The target was an EthD domain-containing protein from Helotiales, possibly a single domain of it: MSCATVTILYPSGSDINFDMSYYLSSHMPMLLKSWKSYGLTNYTVSKPAEGPYVCICYLNFSSFEGFKKASEGPERKAIREDVQNYTNSKVVLVPAEVVGSV

The starting design was an 83-residue minibinder: SAALLAQLKFIIFTHYFDLYDEVLEEAEKRGLIGRLVELLEQGNYEELERILDELYPEARRRARRRRRRRRRRRRRRRRGGRR

Modelled complex:
Amino acid sequence: MSCATVTILYPSGSDINFDMSYYLSSHMPMLLKSWKSYGLTNYTVSKPAEGPYVCICYLNFSSFEGFKKASEGPERKAIREDVQNYTNSKVVLVPAEVVGSV
Amino acid sequence: SAALLAQLKFIIFTHYFDLYDEVLEEAEKRGLIGRLVELLEQGNYEELERILDELYPEARRRARRRRRRRRRRRRRRRRGGRR
Repeated sequence: MSCATVTILYPSGSDINFDMSYYLSSHMPMLLKSWKSYGLTNYTVSKPAEGPYVCICYLNFSSFEGFKKASEGPERKAIREDVQNYTNSKVVLVPAEVVGSV
Repeated sequence: SAALLAQLKFIIFTHYFDLYDEVLEEAEKRGLIGRLVELLEQGNYEELERILDELYPEARRRARRRRRRRRRRRRRRRRGGRR
């Protein structure tokens, strides 16, 4: 009942760059390591076929409370500062409680 | 109210993730925290977001300056070895 998803959205644009290789090889492994203790279990990175996003990442947390604690934790600084190393897109996080799944 | 302030910080974290500290610092510098909390209490999310979006360019410049200062300090320490 308290499982959560966090959808990470990277808007596209004519002046937007996104280094997928760095994201997959450096950023996301660091993010997973940093937030595992808060209940982050896995992630999925998708490259949309067309706009308005250049990348979408889905995080699965064992609880919404876990994500809230992660947002207050010290690890967030390194994670968010690393964004500049792979994109100039204005990243947005959409946390949500899971209300159903198969 | 502490609950409203926490809620404001969570909004900034989720919507301005890459520059969370810099957006919050800029809002504090401009004396806007009280106004932003008031807008949140009123449910005026459009104006809340408009103001936060206006802070983002300066927050981005602040982050870039911090990154350049760290790079210059590291290069000077490696090159000169001076204390």

The site combined helices and strands of the target. From the binder's first helix, F10 lay against target F67, K68, S71 and P95, and F13 against target W35, F67, S71 and R76. Binder T14 made a backbone-to-backbone hydrogen bond with target L93, and in the following loop, binder F17 nestled among target W35, I79, R80, V83, V91 and L93. Nearby, binder D21 formed a salt bridge with target R80, while binder H15, Y16 and Y56 met target K90.

All structures and binding effects described here were computed, and none was measured. Each variant was made from the running best and compared with it, and every change refers to a binder position.

The first variant, D18T/Y56E, ranked better and became the running best. In the binder's fourth helix, Y56 had rested against target K90, and the glutamate formed a salt bridge with that lysine instead. In the loop, T18 kept the aspartate's contact with target V83 but let go of V91. Binder H15 and Y16 lost their contacts with target K90, while binder R60 came close to it despite their like charges. The new charge pair is a plausible source of the gain, though the two changes were not separated.

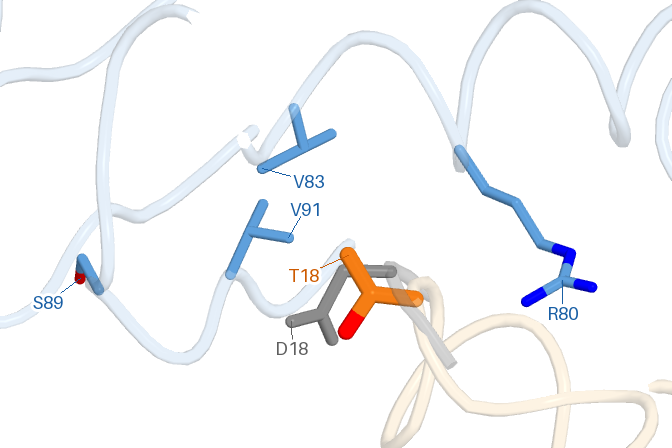
D18T near target R80, V83, S89 and V91, with the old side chain in gray, the new one in orange and target residues in blue. Here and below, any dashes link polar atoms that lie close in one sampled model; a bond that most other predictions lack is treated as absent in the text.

E22W was predicted to impair binding and was dropped. In the running best, E22 on the binder's second helix formed a salt bridge with target R80. Tryptophan has no negative charge to offer and found no lasting contact, so the change seems to have given up an interaction for nothing.

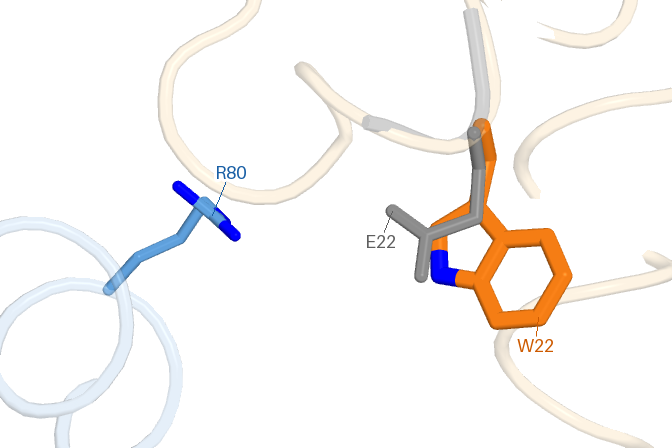
E22W beside target R80.

F10Y/F17K/E22W ranked far worse, and the binder could no longer be placed reliably. Binder F10 had sat among target F64, F67, K68, S71 and P95, where tyrosine's hydroxyl might lack room or a partner. F17K put a charge where a ring had covered target I79, V91 and L93, next to the positive R80. Both are plausible liabilities on top of the already unfavorable E22W.

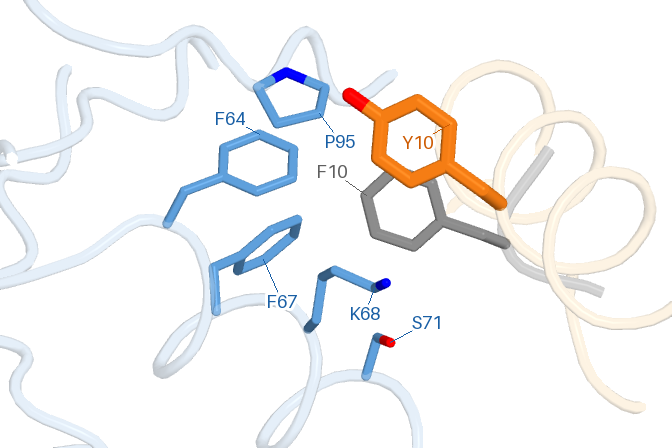
F10Y laid onto the earlier design's pose, among target F64, F67, K68, S71 and P95.

F10I/F13I/E22R was expected to hurt binding badly, and its position on the target was uncertain. Isoleucine is hydrophobic, but it is shorter and branched, and may not fill the space that the two binder rings occupied around target F67 and S71. E22R also turned a partner of target R80 into a like charge. The blame could not be divided among the three.

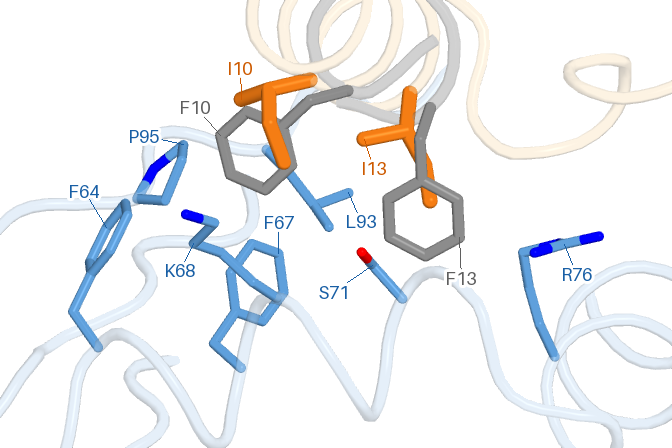
F10I and F13I with target F64, F67, K68, S71, R76, L93 and P95.

V23I left the ranking about the same and was not kept. Neither valine nor isoleucine at this position in the binder's second helix made sustained contact with the target, which fits the lack of effect.

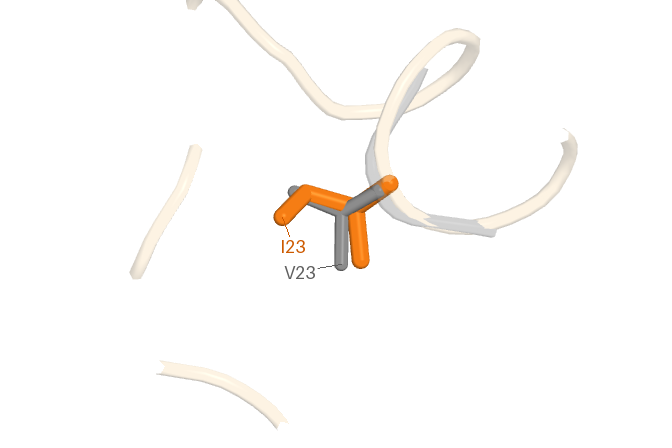
V23I, with no target residue close enough to be drawn.

With F10Y/T14N/T18W, predicted binding fell sharply and no dependable arrangement emerged. Besides altering F10 again, the variant replaced binder T14, which lay against target L93 and P95. Asparagine could in principle keep the backbone hydrogen bond, but its polar side chain is a poorer match for those neighbors. Tryptophan may also have been too bulky for the place where binder T18 touched target V83.

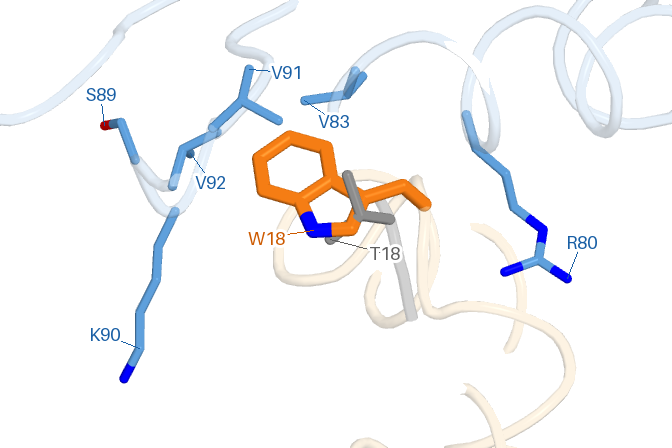
T18W laid onto the earlier design's pose, near target R80, V83, S89, K90, V91 and V92.

Y20K/E22I/R67K ranked far worse, leaving the binding geometry unresolved. Binder Y20 had only grazed target R76, E22 had paired with target R80, and R67 had leaned on target Q84 and hydrogen-bonded to it. Adding a lysine and removing a glutamate made the second helix more positive opposite two target arginines, which may have been repulsive. The shorter lysine at 67 may also have been a poorer partner for the glutamine.

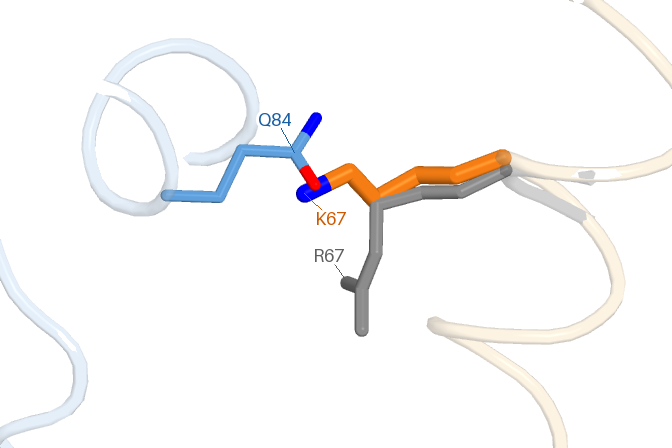
R67K laid onto the earlier design's pose, beside target Q84.

H15Q was predicted to improve binding and joined the running best. At the end of the binder's first helix, the histidine had only brushed target V91 and V92. Glutamine made a hydrogen bond to the backbone of target L93, the residue already engaged by binder T14. Since this change came alone, the gain belongs to it, probably because a flexible amide could reach the strand's backbone.

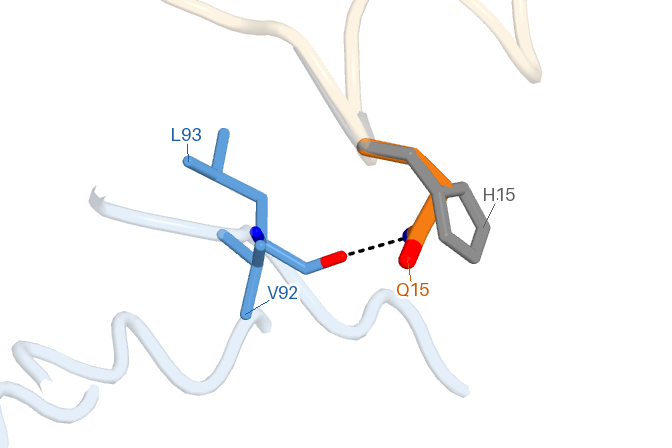
H15Q beside target V92 and L93.

Y20Q/R75A/G81A ranked better, and all three changes were carried forward. Binder Y20 by now rested against target R80. Glutamine kept that contact and added a hydrogen bond to target R76, while binder D21 also settled against R80. An amide oxygen suits an arginine, making Y20Q a plausible contributor. The two alanines near the binder's C-terminus stayed clear of the target, like the residues they replaced, but an indirect effect could not be excluded.

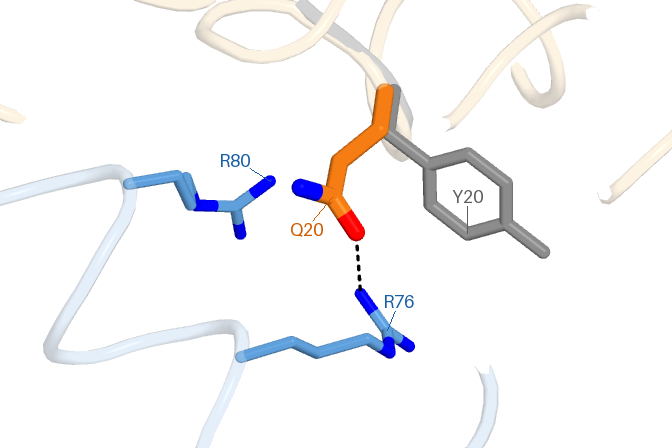
Y20Q with target R76 and R80.

V23I, tried on this updated design, again made little difference to the ranking and was set aside. The binder side chain still had no regular partner on the target.

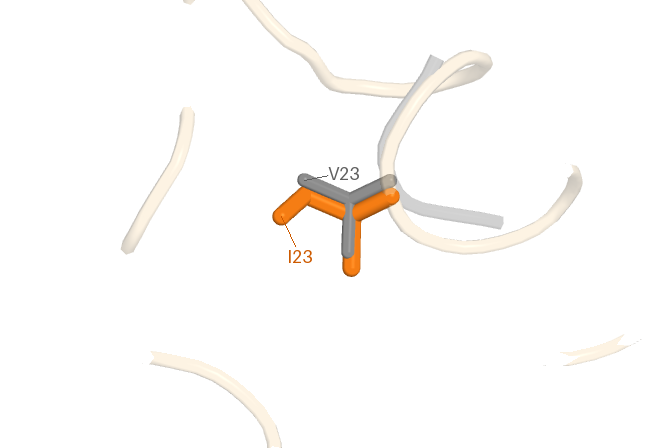
V23I in the updated design, with no target residue near enough to show.

A6S/E41R/E58R was predicted to impair binding severely. None of these positions, in the binder's first, third and fourth helices, held a contact with the target before or after. Yet the interface shifted: binder T18 left target V83 and binder Q20 left target R76 and R80, while binder F13 and T14 picked up target L93 and F67, respectively. Two charge reversals in an already arginine-rich binder may have disturbed its fold or electrostatics, but the contacts do not establish a cause.

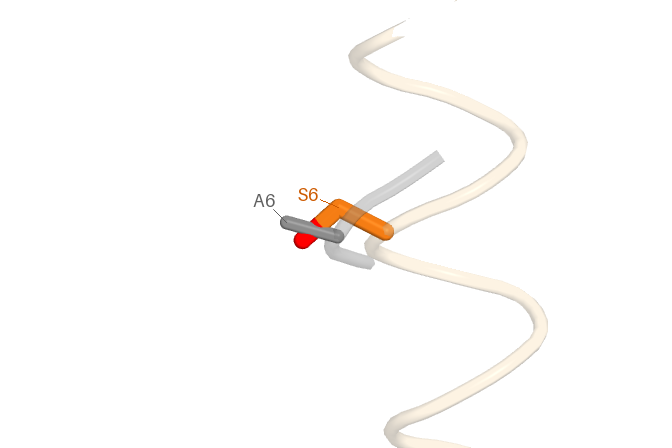
A6S, with no target residue within drawing range.

F10L/E56N/R70F ranked far worse. Leucine at binder position 10 only skimmed target F67, K68 and S71, and no longer reached F64 or P95. The other two changes removed the salt bridges from binder E56 to target K90 and from binder R70 to target E81. Binder E22 also lost its bridge to target R80, and binder R67 its hydrogen bond to target Q84. Hydrophobic contact and charge pairing suffered together, so no single change could be held responsible.

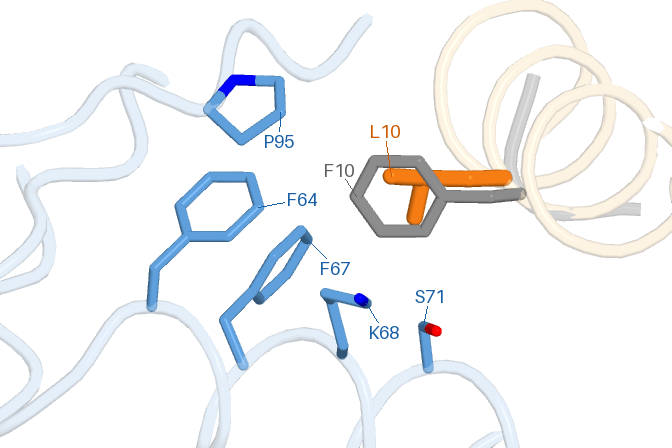
F10L among target F64, F67, K68, S71 and P95.

Q7E/V23I/D53E was expected to help and became the running best. The contacts do not explain why. None of the three binder positions engaged the target before or after, and binder Q20 lost its close fit against target R80, while the salt bridges from binder D21 to target R76 and from binder E22 to target R80 disappeared. V23I had been neutral alone, which points tentatively to the glutamates or to the combination. The gain also suggested that the E22 bridge was not indispensable.

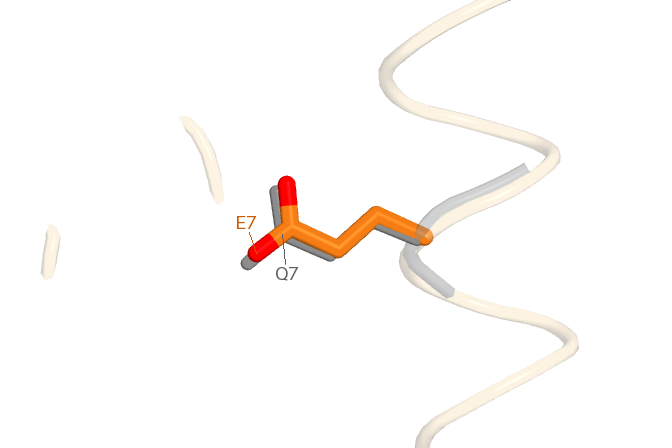
Q7E, with no target residue close enough to appear.

For E56K, the prediction was a large loss of binding. Binder E56 had been paired with target K90, whereas the lysine made no lasting contact, and binder R60 no longer lay against K90 either. This single change gave the clearest evidence on position 56: a positive charge there probably repels the target lysine that an acid attracts.

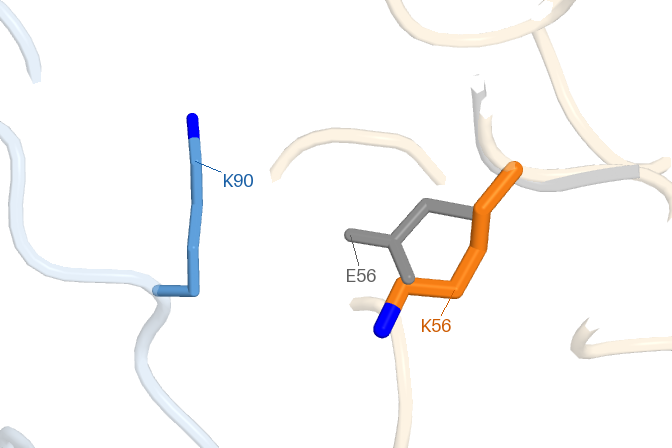
E56K beside target K90.

T14W/T18S/R67M ranked far worse, with no trustworthy placement of the binder. Binder T14 had sat close enough to target L93 for their backbones to hydrogen-bond, so a tryptophan may have forced the chains apart. Serine lacks the methyl group that binder T18 could offer target V83, and methionine replaced the binder arginine lying against target Q84. Crowding at 14 is a reasonable guess, although it was not tested alone.

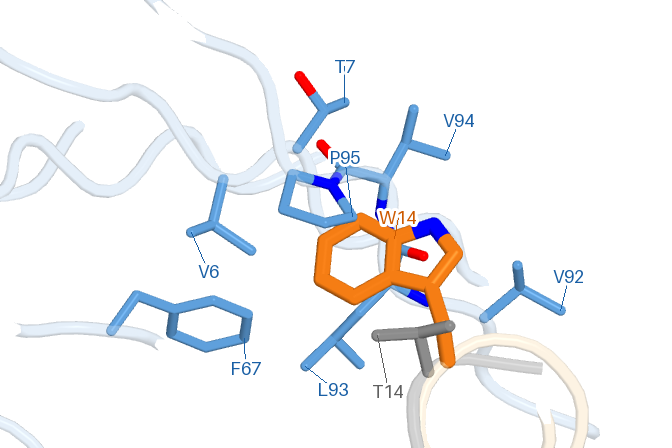
T14W laid onto the earlier design's pose, with target V6, T7, F67, V92, L93, V94 and P95.

Q15Y/E56D/R60E was expected to hurt considerably. Binder Q15 by this stage only lightly touched target V91, V92 and L93, and tyrosine kept just the faint contacts with the valines. Binder D56 preserved the salt bridge to target K90. Binder R60 had lain against that lysine despite their like charges, but the seemingly complementary glutamate did not engage it. Binder R67 and R70 also lost target Q84 and E81, suggesting that the fourth helix had shifted.

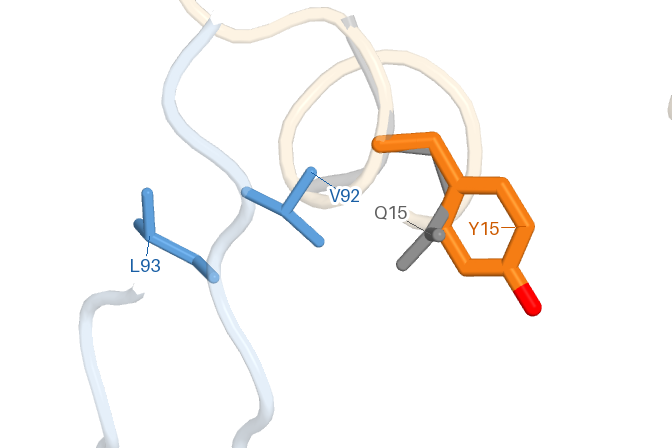
Q15Y beside target V92 and L93.

Q20M/R60T ranked worse and was not adopted. Binder Q20 had been hydrogen-bonding to target R80, and methionine gave that up to lie against target R76. Binder T60 still touched target K90, without the like charge, but binder R67 and R70 again lost target Q84 and E81. Those losses followed both replacements of R60, hinting that it helped position the helix, although it was never changed alone.

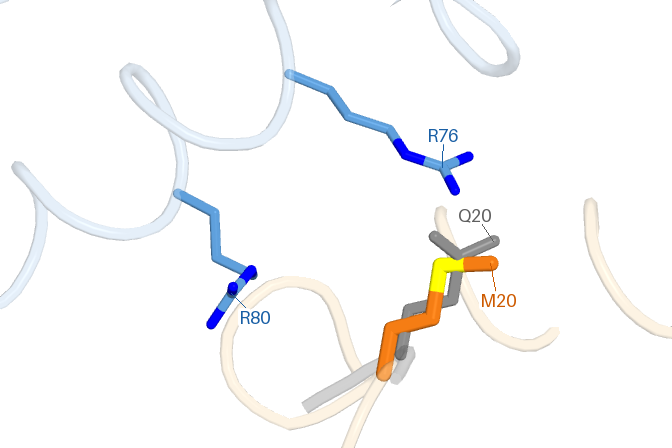
Q20M with target R76 and R80.

The best design overall carried Q7E/H15Q/D18T/Y20Q/V23I/D53E/Y56E/R75A/G81A. It ranked far better than the start and had a confidently predicted interface.

Final sequence: SAALLAELKFIIFTQYFTLQDEILEEAEKRGLIGRLVELLEQGNYEELERILEELEPEARRRARRRRRRRRRRRARRRRGARR

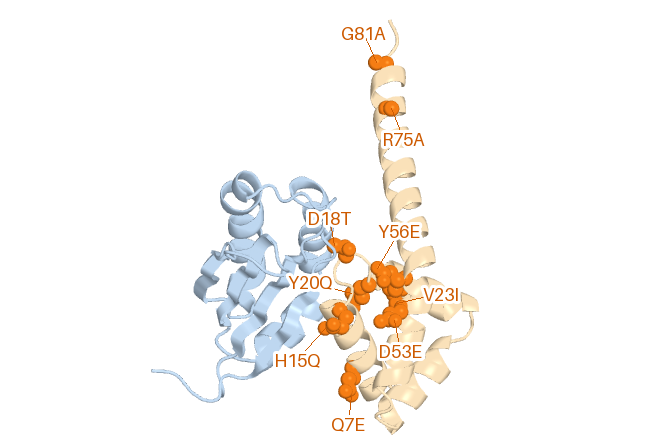
The whole final complex, with the target in pale blue, the binder in pale orange and side chains that differ from the start as orange spheres.

For this target, the predictions favor a hydrophobic center with well-matched polar residues around it. The center consists of binder F10 and F13 around target F67 and S71, binder F17 against target I79, V83, V91 and L93, and a compact binder T14 whose backbone bonds to target L93. Every variant that altered these positions ranked far worse, though each carried several changes.

Around that center, the predictions favor an acid at binder position 56 for target K90 and glutamine at 15 beside the target strand, although that glutamine's hydrogen bond did not persist. The best design also used binder T18 against target V83, binder Q20 and D21 for target R80, binder R67 against target Q84 and binder R70 paired with target E81. The clearest things to avoid are lysine at binder position 56 and tryptophan at 22. The combined variants also argue for caution with smaller or more polar replacements for the phenylalanines, bulk at 14, replacing binder R60, and extra positive charge, even away from the interface.